# Point mutations in an antibody Fv against a DUF6950 domain-containing protein

The target is a DUF6950 domain-containing protein from Acidobacteriaceae.

Target sequence: MSLPKKQHWHTRAFHPFLVDRAQTPFAWGTNDCALFSADAILANTGVDIATDFRGKYTDKRSAFLLIRSLTGGSTVADAAAYCAQKHGLVEHQHPLMAKRGDLVVVADGDELICGVVHLSGHVISVSESDTVRLPITKVVRSWSV

Starting Fv, numbered sequentially along each chain: VH: QVQLQESGPGLVKPSETLSLTCTVSGFLTEDNNYHWVRQAPGKGLEWLGVIDLEDIIFYNTPFTSRLTISVDTSKNQFSLKLSSVTAADTAVYYCARVNSNNKDHWGQGTLVTVSS VL: EIVLTQSPDFQSVTPKEKVTITCRASQSVSKYLHWYQQKPDQSPKLLIKHASELVSGIPSRFSGSGSGTDFTLTINSLEAEDAATYYCQQGMHLPLTFGQGTKLEIK

Structure prediction before any mutation:
């Protein structure tokens, strides 16, 4: 099951969201890869998938403690899966078949990053070092939004 | 329930192009992936490639120079062209649709024989 | 390319017995290993997705387990209608690949 997207969401929601967020620096608890992704989905659908996380942590340590508390796991992938399951989002049979607007987890070296699929073949997110733009071939988990 | 039907010539001469069409009951939709899979007589399944309506296409590596997969949304069809065929391309060809709920719908398959 | 190796290639089985089919991947495919059933002259039918998730409408005698490289399909109390060829398929890495198949026959 996927979330209903707003009419003309590519141009009237997603693009404006990306423009607005382009100069916002990374910050745990406000603009990290998980909340960036949840905010993109909120912009596109009107649904906040991250309500159990939003406002509940302020730094990296408290973020991962919350992940363990809610999921029993230790990674951003566990957080993404938790939010997806709570909202009935179906995990793709083939993670690399994610579509524009979908929630994904990408692997970049040893780091897992939550993101959303943007223009054909790329994932957009934010990390401590900078804005993330990675090819869809780096996706290791994905859910239909 | 969605139904898929393969169609095309059952006999193709060597060196020519194998051309198949899959017709989907209802509409092609953006939340689906459209696959081609084949099975040589007495052999296992071989994935050929996938296309969606956002122009994302992946081909299996041995076929990248010979295979074209395309869609025609006005006819609710997606198609396969495999050029320069040989007897090794003799197989039952299946089309399949995978939707956002990860349900598979397969056509019944069509045998294509490559023979003089 | 990820090679999936099934075992056994062929098995003749008495009805009501438990059947176990294994699939080993040449690299980790995480949980993205799926099982298909193909009866003679029919198209493949998805039984299990994500290693262990039973597809709606599939009998509960079918189950799957495993993660990473080693996976198992189990049929508890085999029925005559289960005579078929079974394939594992991985969805983690392109190109998508199938195992070589396991043919089950009824004694």
């Amino acid at each position: 099951m996927s979330l209903p997207k707003k009419q003309h969401w590519h141009t009237r929601a997603f693009h404006p969201f990306l423009v607005d967020r382009a100069q916002t620096p990374f910050a745990w608890g406000t603009n990290d890869c998980a909340l960036f992704s949840a905010d993109a989905i909120l912009a596109n659908t009107g649904v906040d998938i991250a309500t159990d996380f939003r406002g509940k942590y302020t730094d990296k340590r408290s973020a991962f403690l919350l992940i363990r508390s809610l999921t029993g796991g230790s990674t951003v992938a566990d957080a993404a899966a938790y939010c997806a399951q709570k909202h009935g989002l179906v995990e793709h049979q083939h993670p690399l078949m994610a579509k524009r607007g979908d929630l994904v987890v990408v692997a970049d070296g040893d780091e897992l990053i939550c993101g959303v699929v943007h223009l054909s073949g790329h994932v957009i997110s934010v990390s401590e070092s900078d804005t993330v733009r990675l090819p869809i071939t780096k996706v290791v988990r994905s859910w239909s939004v | 329930q969605v139904q898929l039907q393969e169609s095309g010539p059952g006999l193709v001469k060597p060196s020519e192009t194998l051309s198949l069409t899959c017709t989907v009951s209802g509409f092609l939709t953006e939340d689906n992936n459209y696959h081609w899979v084949r099975q040589a007589p007495g052999k296992g399944l071989e994935w050929l490639g996938v296309i969606d309506l956002e122009d994302i296409i992946f081909y299996n590596t041995p076929f990248t120079s010979r295979l074209t997969i395309s869609v025609d949304t006005s006819k609710n069809q997606f198609s396969l062209k495999l050029s320069s065929v040989t007897a090794a391309d003799t197989a039952v060809y299946y089309c399949a649709r995978v939707n956002s709920n990860n349900k598979d719908h397969w056509g019944q398959g069509t045998l294509v024989t490559v023979s003089s | 390319e990820i090679v999936l190796t099934q075992s056994p290639d062929f098995q003749s089985v008495t009805p009501k017995e438990k059947v176990t089919i294994t699939c080993r991947a040449s690299q980790s495919v995480s949980k993205y290993l799926h099982w298909y059933q193909q009866k003679p002259d029919q198209s493949p039918k998805l039984l299990i997705k994500h290693a262990s998730e039973l597809v709606s409408g599939i009998p509960s005698r079918f189950s799957g387990s495993g993660s990473g490289t080693d996976f198992t399909l189990t049929i508890n109390s085999l029925e005559a209608e289960d005579a078929a060829t079974y394939y594992c398929q991985q969805g983690m890495h392109l190109p998508l690949t199938f195992g070589q198949g396991t043919k089950l026959e009824i004694k």

All structures and binding effects described here are computed, not measured.

Trial 1. VH Ser100, which grazes target Val90 and Ser144 from CDR-H3, is mutated to Thr. With this mutation, the predicted verdict for binding is impairment. The variant cannot be placed reliably on the target, so the cause is unclear. The starting Fv remains the working design.

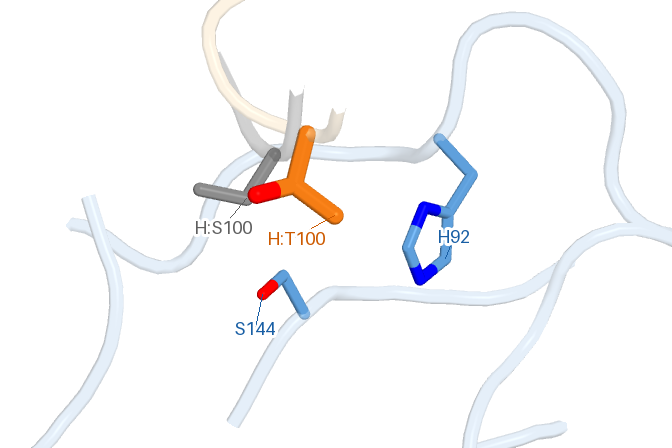
VH Ser100 (gray) to Thr (orange), with target His92 and Ser144 in blue. Here and below, any dashes link polar atoms that lie close in one sampled model; some don't hold up in repeat predictions, and the text doesn't count them.

Trial 2. VH Ile56 to Leu alters a CDR-H2 residue in marginal contact with target Ala98. In this setting, the mutation is predicted to disfavor binding. No dependable pose emerges to explain why, and Ile stays.

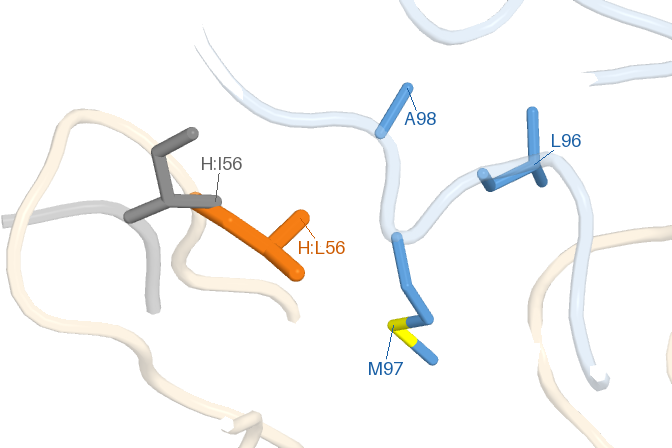
VH Ile56 to Leu, with target Leu96, Met97 and Ala98.

Trial 3. VH Asp104 in CDR-H3, which only brushes target Gln93, becomes Asn. The mutation merits a look because it greatly improves predicted binding. Asn104 hydrogen-bonds to Gln93, suggesting that a neutral amide suits this partner better than a carboxylate does. Elsewhere, VH His35 gains contact with target Met97 and VH Phe58 with target Thr137, while VH Asn33 loses its hydrogen bond to target Lys99. Asn104 enters the working design.

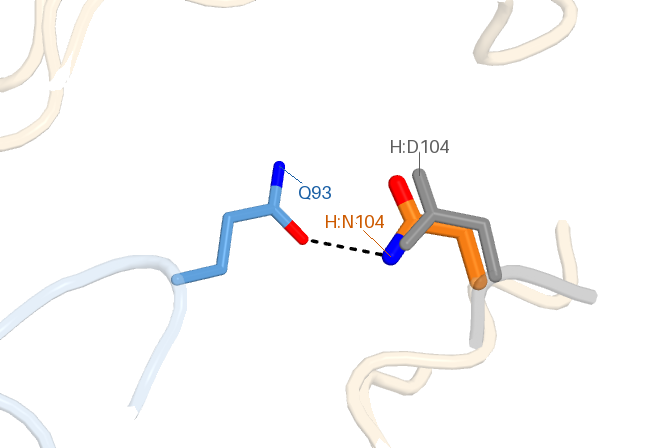
VH Asp104 to Asn, with target Gln93.

Trial 4. VL Met92 to Arg replaces a CDR-L3 residue that lightly touches target Pro95, Leu96 and Val140. Applied to the working design, it yields a much tighter predicted binder and is carried forward. Arg92 rests against Val140, although packing is lost between VH His35 and target Met97 and between VH Phe58 and target Ile136. Arginine may offer a nonpolar stem while keeping its charge solvated, but the contacts do not explain so large a gain.

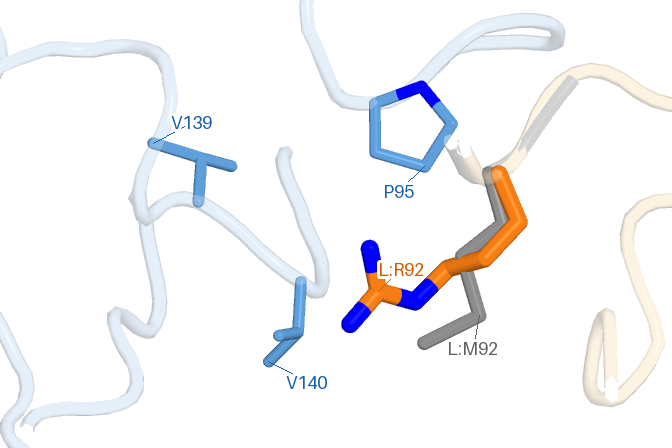
VL Met92 to Arg, with target Pro95, Val139 and Val140.

Trial 5. VH Ser100 to Thr is tried in the updated working design, where Ser still skims target Val90 and Ser144. If Thr is introduced, binding is expected to suffer. Thr packs against Ser144, but VH Asn104 loses its hydrogen bond to target Gln93, and VH Asp31 its contact with target Lys99. The branched side chain may shift CDR-H3 unfavorably, and Ser is retained.

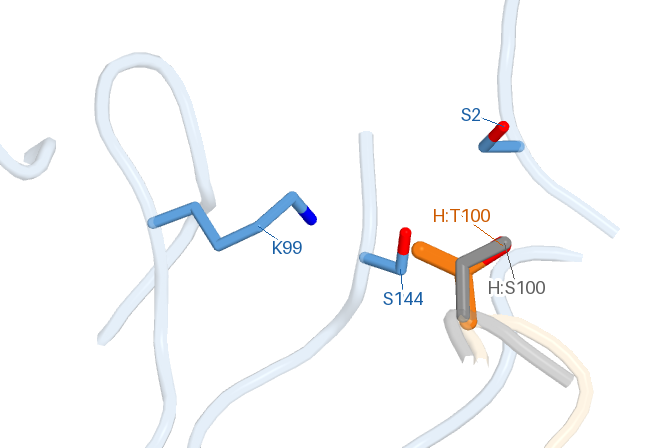
VH Ser100 to Thr, with target Ser2, Lys99 and Ser144.

Trial 6. VL His34 in CDR-L1, which lies against target Gln93 and hydrogen-bonds to its backbone, becomes Tyr. The mutation strongly disfavors modelled binding and is dropped. No reliable pose is available, so crowding of Gln93 by the larger ring is only a possible explanation.

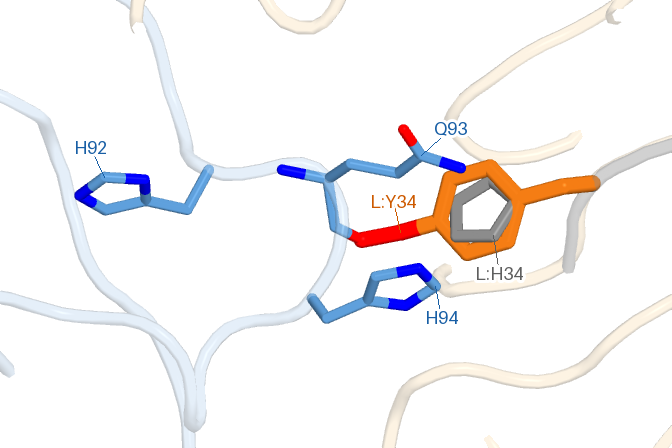
VL His34 to Tyr, with target His92, Gln93 and His94.

Trial 7. VH Ile56 to Leu is repeated, with Ile now resting against target Gly121. The mutation deserves attention because it now improves predicted binding. Leu56 and VH His35 both pack against target Met97, and VH Asp55 gains a salt bridge to target Arg100 and a hydrogen bond to the target Ser120 backbone. Leucine's different branching may let CDR-H2 settle closer, though the contrast with trial 2 suggests that this depends on the intervening mutations. Leu56 joins the working design.

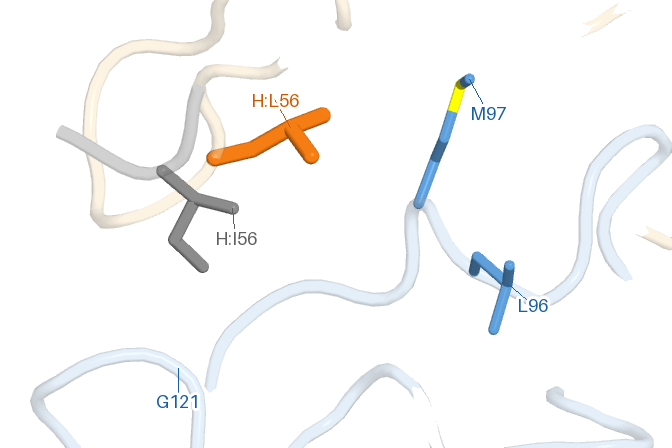
VH Ile56 to Leu, with target Leu96, Met97 and Gly121.

Trial 8. VL His50 to Arg changes a CDR-L2 residue that contacts target Glu91 and Gln93 and hydrogen-bonds to the target His92 backbone. It yields a binder predicted to be about equivalent to the working design. Arg keeps the packing and trades the backbone bond for a salt bridge to Glu91. Hydrogen bonds from VL Tyr32 to target Arg141 and from VL Tyr36 to target Gln93 also disappear, so gain and losses plausibly cancel. His stays.

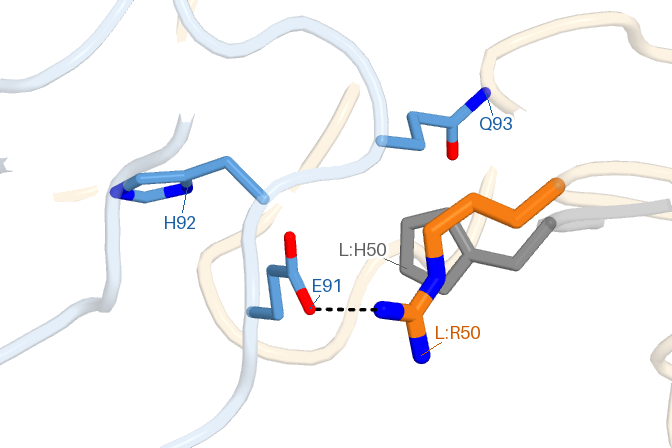
VL His50 to Arg, with target Glu91, His92 and Gln93.

Trial 9. VL His50, with the same contacts along target Glu91 to Gln93, is mutated to Tyr. The computed verdict is severe impairment of binding. Tyr touches Gln93 and hydrogen-bonds to the Glu91 backbone, but the bond to target His92 is lost, as is that of VL Tyr36 to Gln93. Arg also loses these bonds, so the difference may be that the rigid ring brings no compensating salt bridge. His is again kept.

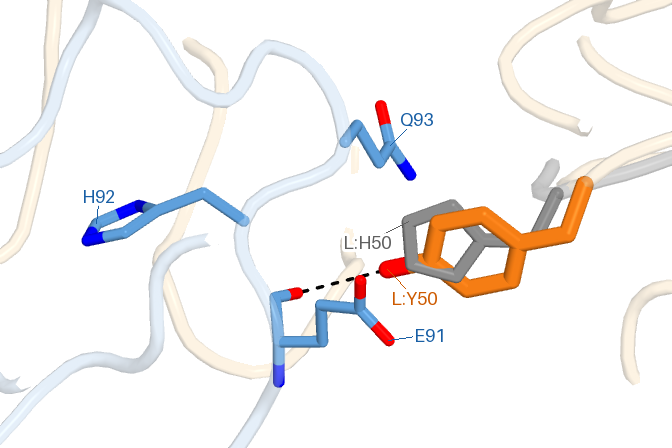
VL His50 to Tyr, with target Glu91, His92 and Gln93.

Trial 10. VL Tyr32 to Met replaces a CDR-L1 residue that hydrogen-bonds to target Glu91 and Arg141 and lies against target Glu91 and Pro95. The mutation is predicted to disfavor binding strongly and is set aside. There is no trustworthy pose to inspect, but a flexible chain may substitute poorly for a flat ring.

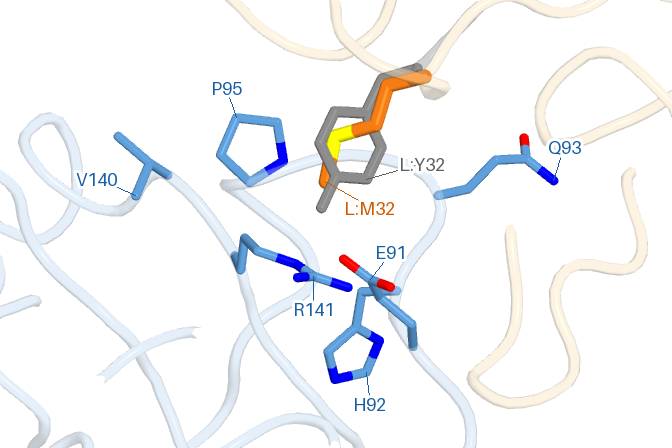
VL Tyr32 to Met, with target residues including Glu91, Pro95 and Arg141.

Trial 11. VL Gln89, which hydrogen-bonds to target His94 from CDR-L3, becomes Thr. This mutation is of interest because it impairs predicted binding. Thr makes no stable target contact, probably because it is too short. Target Gln93 also loses its hydrogen bond with VL Tyr36 and its packing with VL His50. Gln89 is retained.

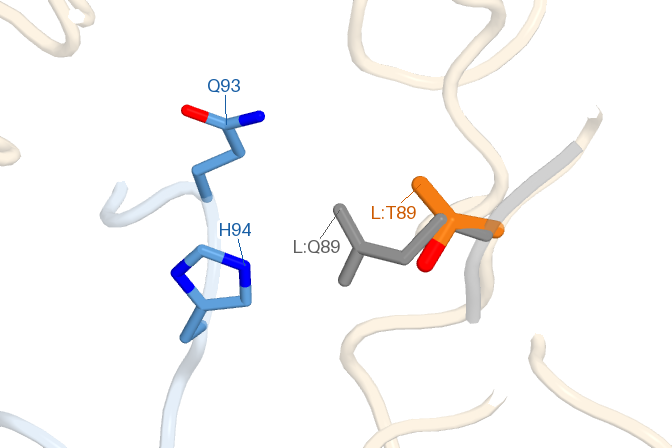
VL Gln89 to Thr, with target Gln93 and His94.

Trial 12. VL Tyr32 to Phe removes the hydroxyl from the residue that hydrogen-bonds to target Glu91 and Arg141. The resulting Fv is expected to bind about as well as the working design. Phe forms neither bond but packs against target Glu91, Pro95 and Arg141, implying that the ring matters more than the hydroxyl. Tyr stays.

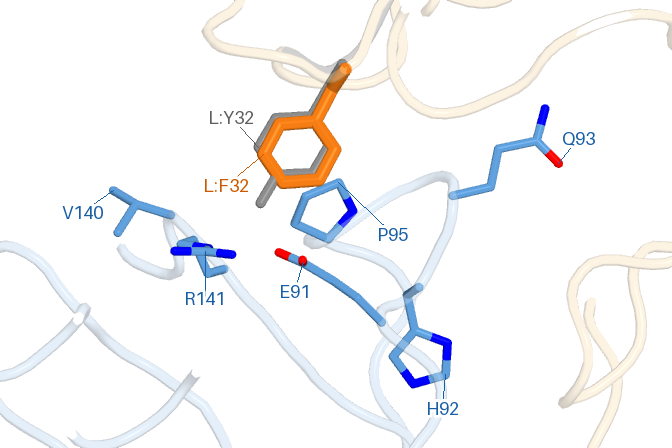
VL Tyr32 to Phe, with target residues including Glu91, Pro95 and Arg141.

Trial 13. VL Tyr32, still engaging target Glu91, Pro95 and Arg141, is mutated to Leu. If Leu is introduced, predicted binding falls sharply. Only its packing against Glu91 survives, and the VH contacts rearrange. VH His35 and Val50 leave target Met97, and VH Glu54 loses its bond to the target Arg100 backbone. Meanwhile VH Asn33 and Leu56 engage target Leu96, and VH Asp52 forms a salt bridge with target Lys99. Without an aromatic ring here, the Fv may sit differently on the target. The mutation is discarded.

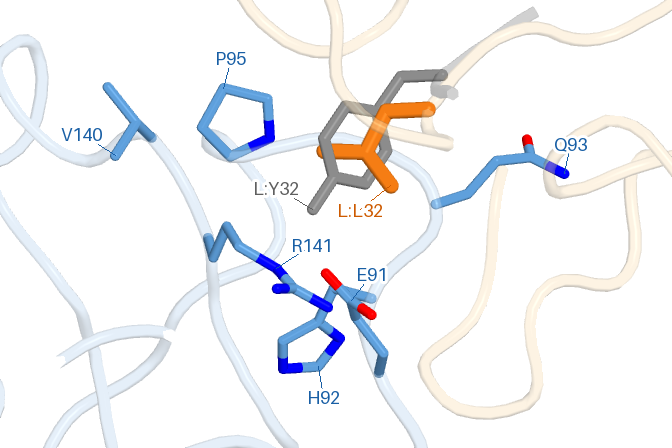
VL Tyr32 to Leu, with target residues including Glu91, Pro95 and Arg141.

Trial 14. VH Glu30 to Asp shortens a CDR-H1 side chain that just reaches target Lys99. Its modelled influence on binding is roughly neutral. Asp keeps the charge and the faint contact, consistent with a peripheral role, and VH Asn101 loses its bond to the target Met1 backbone at no evident cost. The working design keeps Glu.

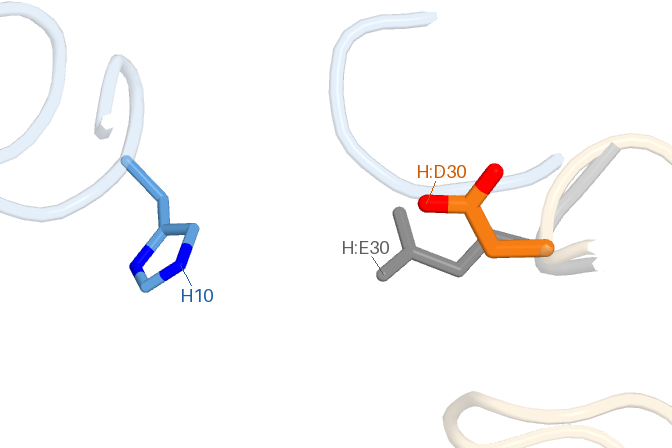
VH Glu30 to Asp, with target His10.

Trial 15. VH Asn104, hydrogen-bonded to target Gln93, becomes Arg. The mutation is notable because it greatly impairs predicted binding, and it is not adopted. Its contacts cannot be assigned with confidence. Since Asp and Arg both fare far worse than Asn, the site appears to prefer a compact, uncharged polar group.

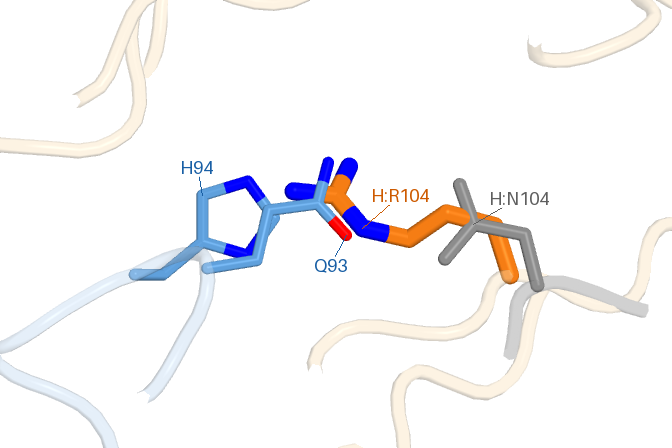
VH Asn104 to Arg, overlaid on the working design's pose, with target Gln93 and His94.

Trial 16. VL His93 to Ile alters a CDR-L3 residue in glancing contact with target Leu96. It yields a binder computed to be on a par with the working design. Ile touches Leu96 just as lightly, so the added hydrophobic surface probably goes unused. His is retained.

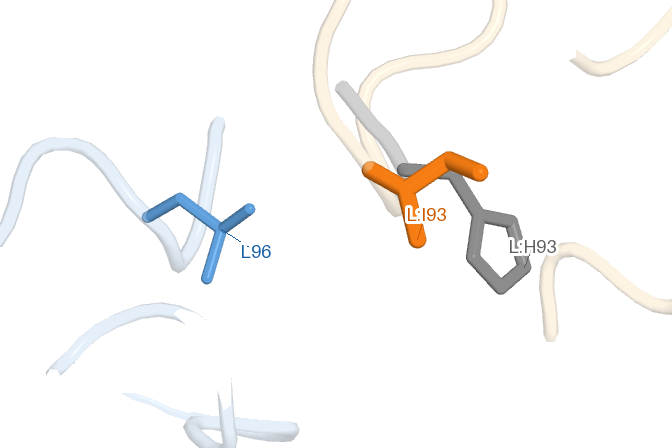
VL His93 to Ile, with target Leu96.

The best design overall is the working design from trial 7, carrying VH Ile56 to Leu, VH Asp104 to Asn and VL Met92 to Arg. It is predicted to bind far better than the starting Fv, and its interface is modelled with confidence.

Final sequence: VH: QVQLQESGPGLVKPSETLSLTCTVSGFLTEDNNYHWVRQAPGKGLEWLGVIDLEDLIFYNTPFTSRLTISVDTSKNQFSLKLSSVTAADTAVYYCARVNSNNKNHWGQGTLVTVSS VL: EIVLTQSPDFQSVTPKEKVTITCRASQSVSKYLHWYQQKPDQSPKLLIKHASELVSGIPSRFSGSGSGTDFTLTINSLEAEDAATYYCQQGRHLPLTFGQGTKLEIK

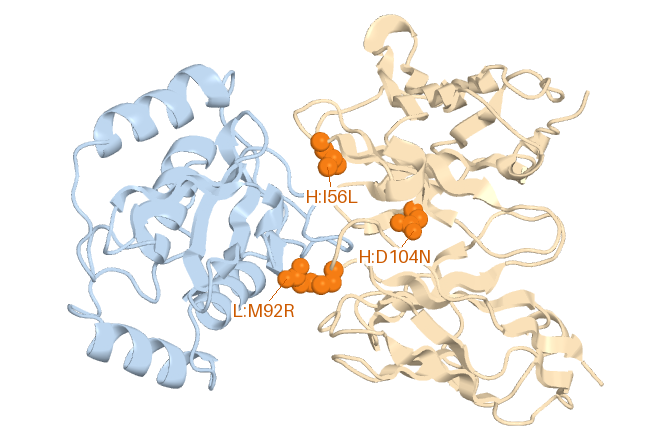
The final complex, with the target in pale blue, the binder in pale orange and side chains that differ from the start as orange spheres.

The predictions favor a binder that surrounds the target loop from Glu91 to His94 with hydrogen-bonding side chains of suitable length. VH Asn102 and Asn104 and VL His34, Tyr36 and His50 converge on target Gln93, while VL Gln89 reaches target His94. Beside target Glu91 and Pro95, VL position 32 calls for an aromatic ring, with Tyr and Phe serving about equally.

Further along, the models favor nonpolar packing around target Met97, including VH Val50 and, once the other two mutations are present, VH Leu56. The acidic VH Glu54 and Asp55 complement target Arg100, and Arg is preferred to Met at VL position 92, beside target Val140.

The predictions argue against Asp or Arg at VH position 104, Thr at VH position 100 or VL position 89, Tyr at VL positions 34 or 50, and Met or Leu at VL position 32. VH Asp30, VL Arg50 and VL Ile93 are each tolerated but bring no predicted gain.